Designing a nanobody against a Rieske 2Fe-2S protein

The target is a Rieske 2Fe-2S domain-containing protein from Betaproteobacteria.

Target sequence: MPWKKVCSLNDLEKDQIAEFDVQGVLVAVVRGENQPVVIPPMCPHLEEPLCEGVCDGRTLTCHKHLWQWDLETGNPMGLAQKPLKRYDSKVEGDTLFALIDQEILYDYE

Starting nanobody, numbered sequentially along the chain: QVQLQESGGGLVQAGGSLRLSCAASGTNFIINVMGWYRQAPGKEREFVAAIYSGGSTAYADSVKGRFTISRDNAKNTVYLQMNSLKPEDTAVYYCAVQLYDPRYEPYELYWGQGTQVTVSS

Here is the predicted structure of the unmutated complex.
Amino acid sequence: MPWKKVCSLNDLEKDQIAEFDVQGVLVAVVRGENQPVVIPPMCPHLEEPLCEGVCDGRTLTCHKHLWQWDLETGNPMGLAQKPLKRYDSKVEGDTLFALIDQEILYDYE
Amino acid sequence: QVQLQESGGGLVQAGGSLRLSCAASGTNFIINVMGWYRQAPGKEREFVAAIYSGGSTAYADSVKGRFTISRDNAKNTVYLQMNSLKPEDTAVYYCAVQLYDPRYEPYELYWGQGTQVTVSS
Repeated sequence: MPWKKVCSLNDLEKDQIAEFDVQGVLVAVVRGENQPVVIPPMCPHLEEPLCEGVCDGRTLTCHKHLWQWDLETGNPMGLAQKPLKRYDSKVEGDTLFALIDQEILYDYE
Repeated sequence: QVQLQESGGGLVQAGGSLRLSCAASGTNFIINVMGWYRQAPGKEREFVAAIYSGGSTAYADSVKGRFTISRDNAKNTVYLQMNSLKPEDTAVYYCAVQLYDPRYEPYELYWGQGTQVTVSS
């Protein structure tokens, strides 16, 4: 499965959460204090866009019910009861790539 | 059964400071997260800041560096110190909490009545 271009790092600021369409798959990119993380765009809890949340370096917080995750591991923090799923990603030059085999979805039931 | 009372709002000039307080009252509950949201006229309620029982915090980008949230667990009280206030901070500020209590829906936020903050130029 080939790596797909997601965005240029020049298009992201620290702690920014932005959405990108990668060949028909919508993803969110979170640029924290470390390498950017590529994730499904919706909160693991409910279909709420994570781009409306906040990042503070290492922690992603959904704005709706305040669930939190460690960005580097996906481990739940605070109130969160489900892990944050992530796409494998890498940076070459100033371009961010993700390994997207199929869209990652959450089960909300 | 949980009741939230905000206080500390008012009128302040741009560049000034205010400190909001919110006390949670009731019995037999544990507060996991306390937070602040705000709503300006004609806009949706937006997240401002939260503090979790373990001490971690989260802030909206628009308030980072200017607002500080803290809590006093013994008093079940959350504070929002608002510095360098701008006219765009004008809103009704609402306290919100999430509880560990079998009488309440898990993960739901419970809201106070709100306190008005007005920042004049």

All structures and binding outcomes here are computed predictions, not laboratory measurements.

What happens when the nanobody takes V33K/Y107F, in its CDR1 and CDR3 loops?

Result: Predicted binding is far weaker, and the starting sequence remains the working design. Val33 originally packs against target Leu66 and Leu79, and Tyr107 against target Trp67 and Gln81. The variant has no reliable pose, but a charge between two leucines is plausibly more costly than losing tyrosine's hydroxyl.

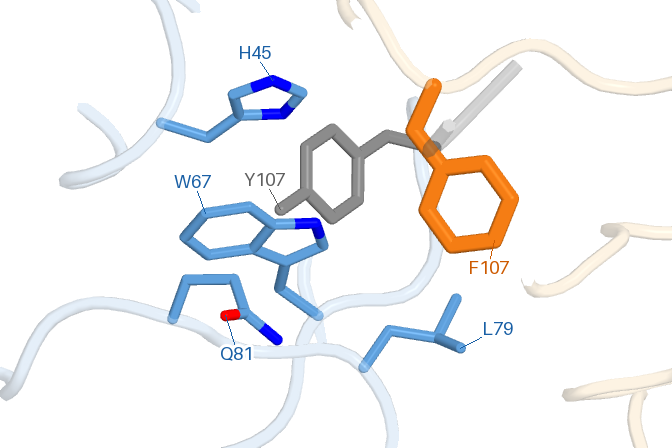
Y107F overlaid on the earlier pose, with the old side chain gray, the new one orange, and target His45, Trp67, Leu79 and Gln81 blue. Only one of the repeated predictions is pictured each time, with dashes for its possible hydrogen bonds; the text goes by what most predictions agree on, which may be fewer bonds.

How does V33W/Y52L/S56Q/Y107F, spanning all three binding loops, fare?

Result: It ranks far lower and is dropped. In CDR2, Tyr52 hydrogen-bonds to the backbone of target Leu66 and packs against Leu66 and Gln68, while Ser56 only grazes Gln68. Leucine cannot make that bond, and tryptophan may overfill Val33's space, though the new arrangement is uncertain.

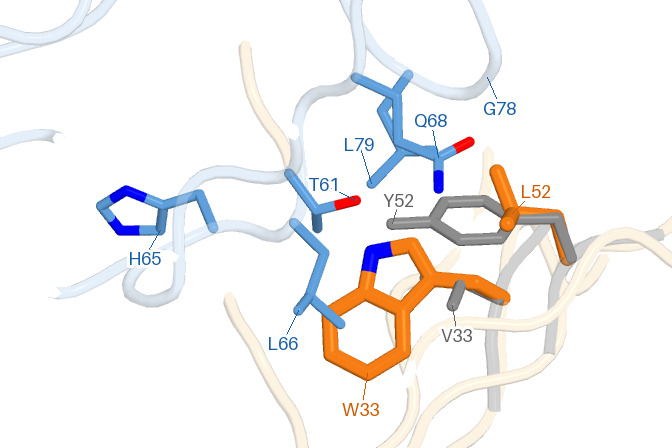
Y52L/V33W overlaid on the earlier pose, near target Leu66, Gln68 and Leu79.

What if two tyrosines become smaller polar residues, in Y52S/Y107Q?

Result: The variant is predicted to bind far worse and is discarded. It cannot be placed confidently. The likely loss is the broad ring surfaces that covered target Leu66, Trp67, Gln68 and Gln81.

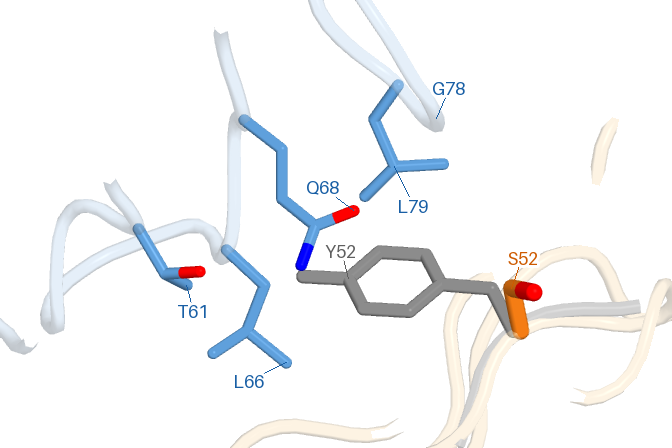
Y52S on the earlier pose, beside target Leu66 and Gln68.

What does Y52A/Y59L do within CDR2?

Result: Predicted binding weakens greatly, so neither mutation stays. No dependable pose emerges. Tyr59 only brushes target Val54, so suspicion falls more on Ala52, whose methyl group cannot replace tyrosine's ring or hydrogen bond.

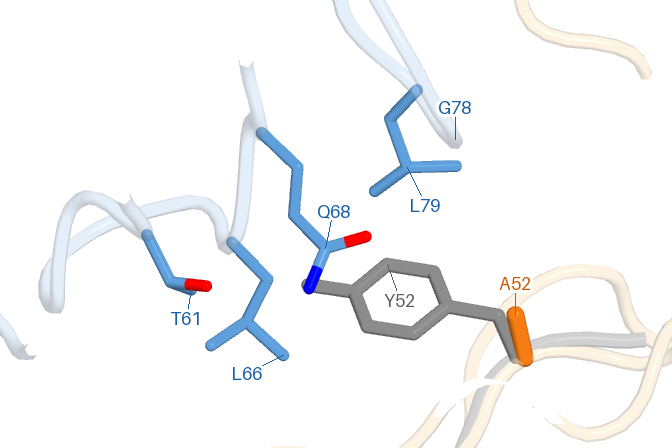
Y52A on the earlier pose, near target Thr61, Leu66 and Gln68.

How does swapping two amides for hydrophobic side chains, N32I/Q98F, turn out?

Result: The variant ranks lower and is set aside. Asn32 in CDR1 and Gln98 in CDR3 both lie against target Leu79. Hydrophobic neighbors generally suit leucine, so shape may be the problem, but the pose is too uncertain to tell.

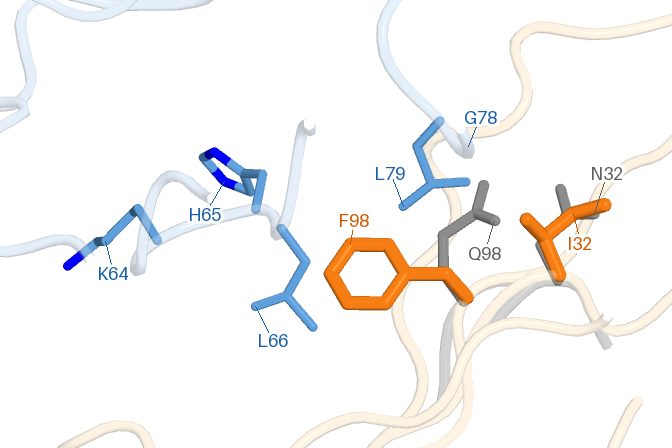
Q98F/N32I with target His65, Leu66, Gly78 and Leu79.

What follows from V33I/T57N/A58S/Y107L?

Result: Predicted binding is much weaker, and the working design stands. In CDR2, Thr57 lightly touches target Asp56 and Gln68, and Ala58 rests on target Thr61. Leu107 removes the ring beside target Trp67, while Ile33 adds bulk near the target's leucines. Without a trustworthy pose, the cause stays open.

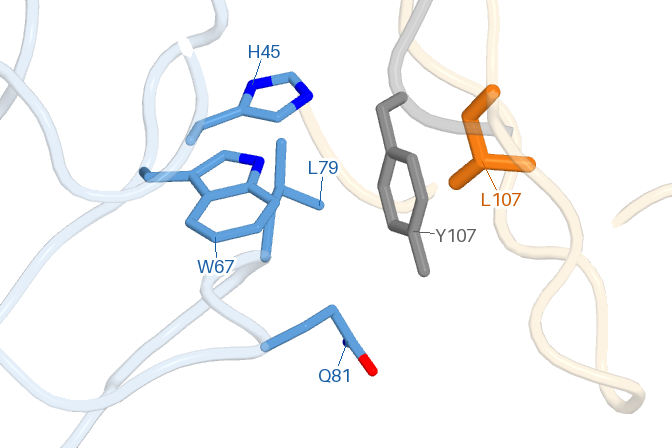
Y107L superimposed on the earlier pose, near target Trp67 and Gln81.

What about two isoleucines, V33I/A58I?

Result: The pair ranks far lower and is not kept. Val33 meets target Leu66 and Leu79, and Ala58 meets target Thr61. Both positions stay hydrophobic but grow, which suggests crowding, although no reliable structure shows where.

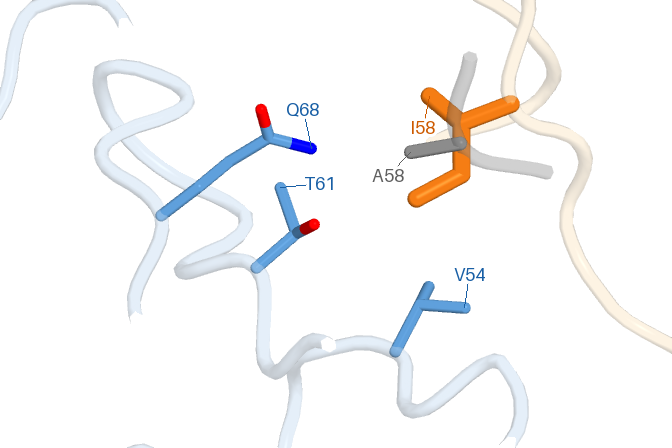
A58I with target Val54, Thr61 and Gln68.

How does N32S/A58D compare?

Result: It is predicted to bind much worse and is dropped, its placement unresolved. Serine shortens the side chain that reached target Leu79. Aspartate brings a charge beside target Thr61, where shedding its surrounding water could be costly.

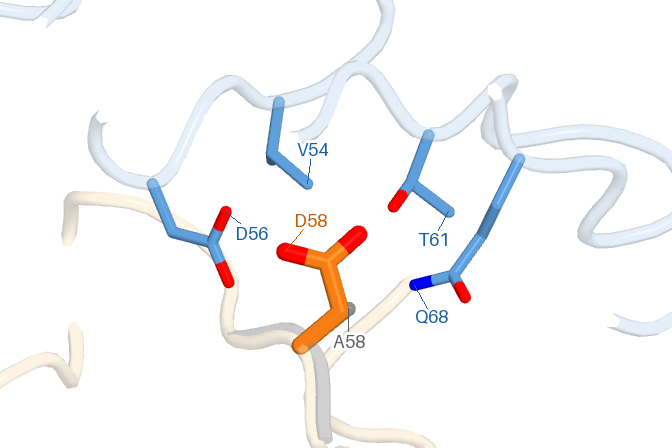
A58D on the earlier pose, near target Val54, Asp56 and Thr61.

What is the effect of A50L/A58Y/Y59W/Q98E?

Result: The set is predicted to weaken binding greatly and is discarded. Ala50 and Ala58 sit against target Leu66 and Thr61, so large replacements may hold CDR2 away. Trp59 adds bulk near target Val54, and Glu98 a charge near target Leu79. The new contacts cannot be established.

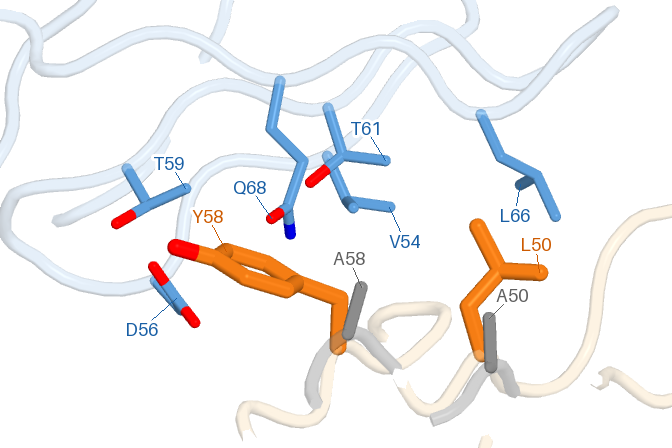
A58Y/A50L overlaid on the earlier pose, near target Val54, Thr61 and Leu66.

Where does V33I/Y52A rank?

Result: It ranks far lower, leaving the working design unchanged. Both original residues touch target Leu66. The variant finds no convincing pose, and an extra carbon at position 33 seems no substitute for the missing tyrosine.

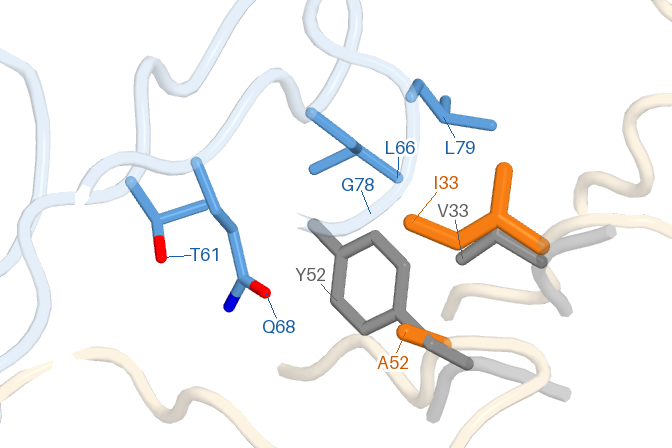
Y52A/V33I on the earlier pose, beside target Leu66, Gln68 and Leu79.

And how does N28F/Y52A do?

Result: Predicted binding is far weaker, and both mutations are dropped. Asn28 in CDR1 has no stable target contact. Although the variant's position is uncertain, losing Tyr52's hold on target Leu66 and Gln68 is the simpler explanation.

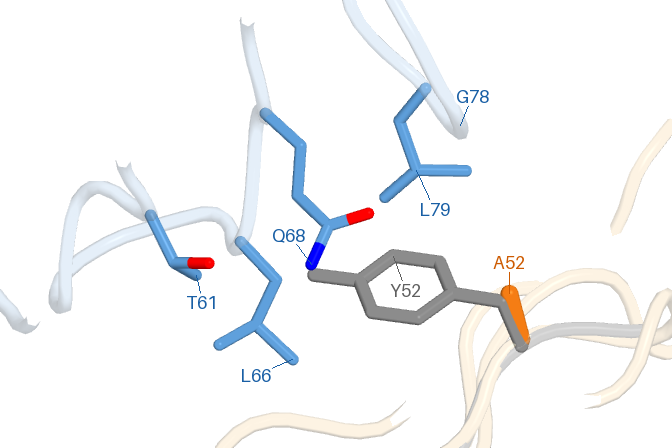
Y52A superimposed on the earlier pose, near target Leu66 and Gln68.

What comes of N32S/Y52P/A58R/Y107R's simpler relative, V33I/Y107R?

Result: V33I/Y107R ranks much lower and is set aside, with no dependable pose. Flexible, charged arginine may fit target Trp67 and Gln81 less well than tyrosine. However, every variant containing Ile33 has also ranked far lower, so the two effects cannot be separated.

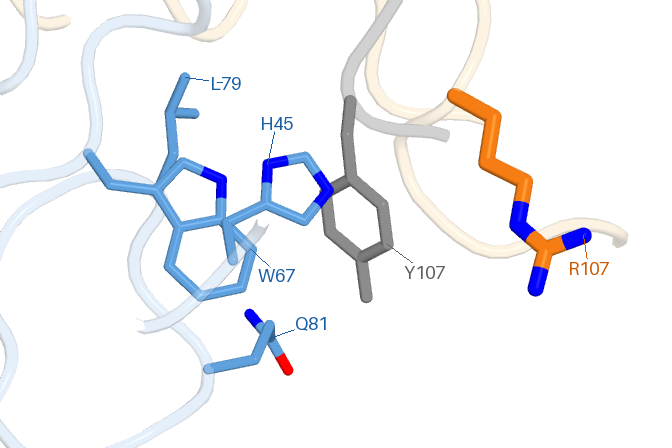
Y107R on the earlier pose, beside target Trp67 and Gln81.

How do the four mutations N32S/Y52P/A58R/Y107R fare?

Result: They are predicted to weaken binding sharply, and none stays. Pro52 cannot donate a hydrogen bond to target Leu66, Ser32 has less reach toward target Leu79, and the arginines bring charge near target Thr61 and Trp67. Any could matter, as the pose is unresolved.

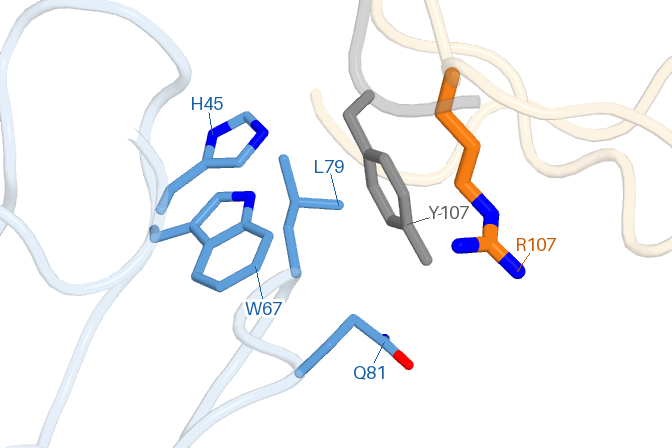
Y107R overlaid on the earlier pose, near target His45, Trp67, Leu79 and Gln81.

What happens with N28F/A58S/Y100L/P102L?

Result: The variant ranks far lower and is discarded. Of the original residues, only Ala58 steadily touches the target, at Thr61. Serine's polarity or the loss of a shape-setting proline in CDR3 might matter, but there is no reliable pose and the contacts do not explain so large a drop.

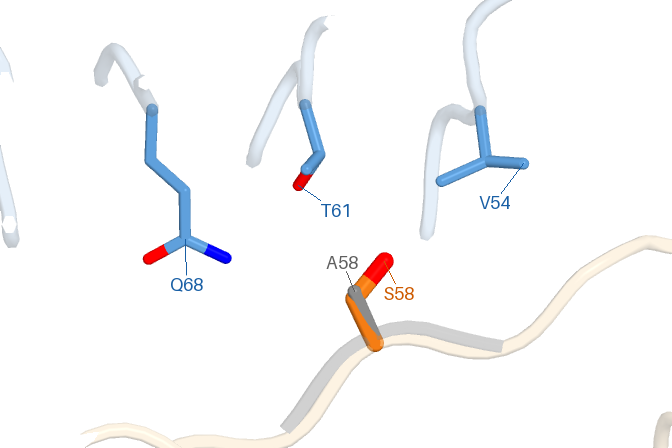
A58S on the earlier pose, near target Val54, Thr61 and Gln68.

What does A58V/Y59W do within CDR2?

Result: Predicted binding is stronger, and this becomes the working design. Val58 keeps the contact with target Thr61 and also reaches target Val54, which Trp59, like the tyrosine before it, only grazes. Valine's added hydrophobic packing is the likelier benefit, though it is not tested alone. Elsewhere, binder Leu109 shifts from target Leu66 to His65, and binder Lys64 loses its salt bridge to target Asp15 and its hydrogen bond to the backbone of target Cys55.

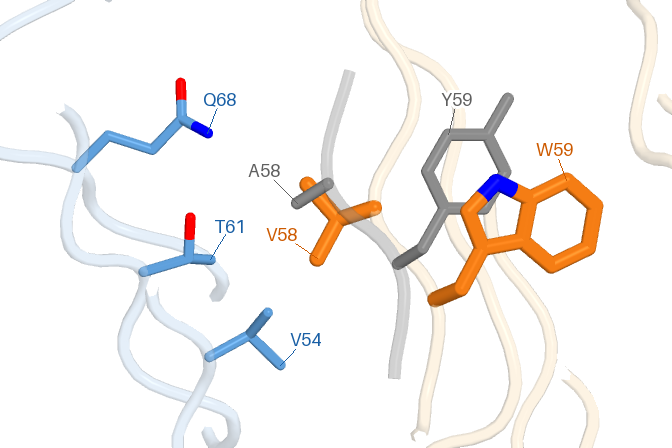
A58V/Y59W with target Val54, Thr61 and Gln68.

How does N32V/Q98G affect this working design?

Result: The variant is predicted to bind better, and both mutations carry forward. Val32 packs against target Gly78 as well as Leu79, which asparagine already touched. Gly98 gives up glutamine's packing on Leu79 and the hydrogen bond it had formed to the backbone of target His65. Binder Val33 regains contact with Leu79 as binder Tyr100 loses it, and binder Tyr37 and Leu109 settle against target Leu66. Removing a side chain may let the hydrophobic surfaces fit more closely.

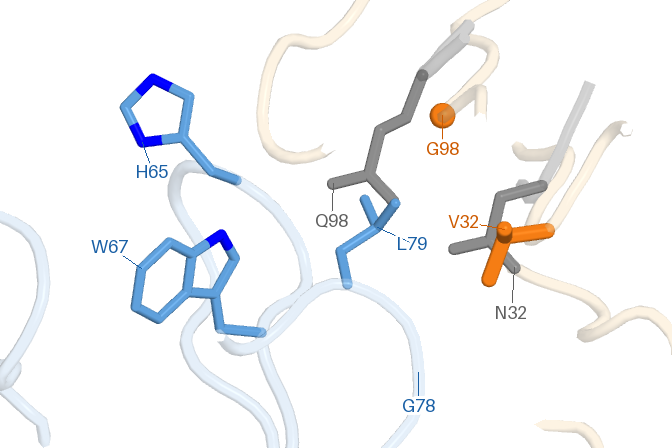
N32V/Q98G with target His65, Trp67, Gly78 and Leu79.

What is the outcome of V33T/L109F?

Result: Predicted binding is far weaker, so the pair is dropped. Thr33 still touches target Leu66 but loses Leu79, while Phe109 in CDR3 keeps leucine's contacts with target His65 and Leu66. Threonine resembles valine in shape, so its hydroxyl may be unwelcome among leucines, though phenylalanine's bulk could also contribute.

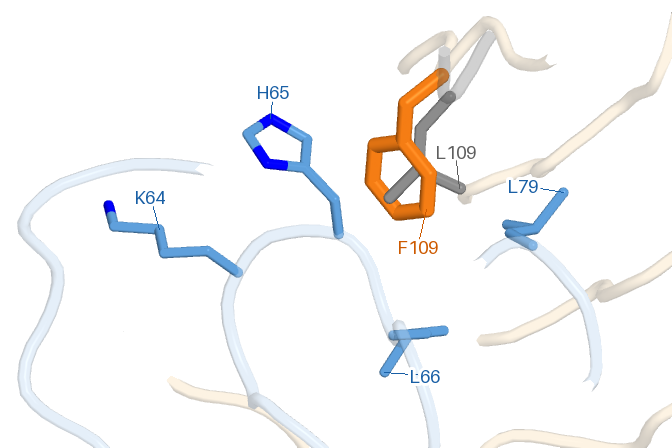
L109F with target Lys64, His65, Leu66 and Leu79.

What if two CDR3 leucines turn polar, in L99T/L109Q?

Result: The variant ranks far lower and is not kept. Position 99 only brushes target Leu79 either way. Gln109 stays against target His65 and hydrogen-bonds to the backbone of target Lys64, but both it and binder Tyr37 lose their packing on target Leu66. Binder Tyr107 gains a bond to the His65 backbone and contacts with His65 and Leu79. These additions apparently cannot repay the lost packing around Leu66.

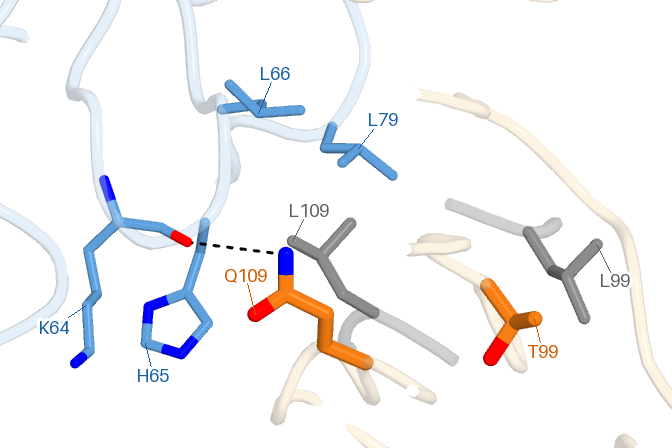
L109Q/L99T with target Lys64, His65, Leu66 and Leu79.

How does G54D/L99M/Y100L/R103E compare?

Result: It is predicted to strengthen binding and becomes the working design. Leu100 packs against target Leu79, where tyrosine had no lasting contact, while Met99 still only grazes it. Binder positions 54 and 103 make no steady contact before or after. Binder Pro106 and Glu108 gain packing on target His45 and His65 respectively, and binder Tyr107 leaves target Trp67. The leucine pairing may help, but Y100L also appeared in a much weaker variant, so context or the other mutations may matter.

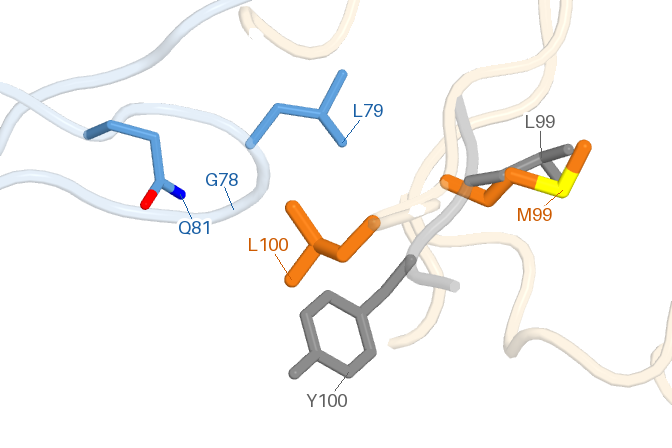
Y100L/L99M with target Gly78, Leu79 and Gln81.

This last variant is the best overall, carrying N32V/G54D/A58V/Y59W/Q98G/L99M/Y100L/R103E. It ranks far higher than the start, with moderate confidence in its predicted interface.

Final sequence: QVQLQESGGGLVQAGGSLRLSCAASGTNFIIVVMGWYRQAPGKEREFVAAIYSDGSTVWADSVKGRFTISRDNAKNTVYLQMNSLKPEDTAVYYCAVGMLDPEYEPYELYWGQGTQVTVSS

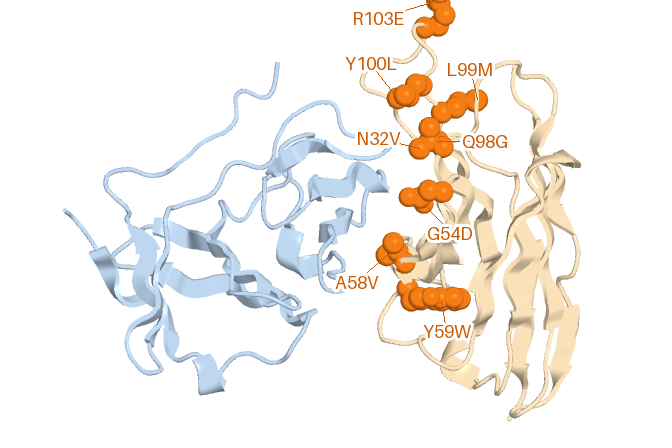
The final complex, with the target pale blue, the binder pale orange and side chains that differ from the start as orange spheres.

The predictions favor compact hydrophobic side chains around target Leu66 and Leu79. On the binder, Val33 bridges the two, Ala50 and Leu109 cover Leu66, and Val32 and Leu100 cover Leu79, with glycine nearby at 98. Binder Val58 extends the packing to target Val54 and Thr61.

They also favor keeping the binder's surrounding aromatics. Tyr52 bonds to the backbone of target Leu66, framework Tyr37 bonds to the backbones of target His63 and Lys64, framework Phe47 covers target Val54 and Leu66, and Tyr107 meets target Gln81.

The predictions argue against replacing binder Tyr52 or Tyr107, making position 33 larger or polar, putting anything polar or larger than valine at 58, and trading packing on target Leu66 for hydrogen bonds. Because every variant combines mutations, each of these preferences is an inference.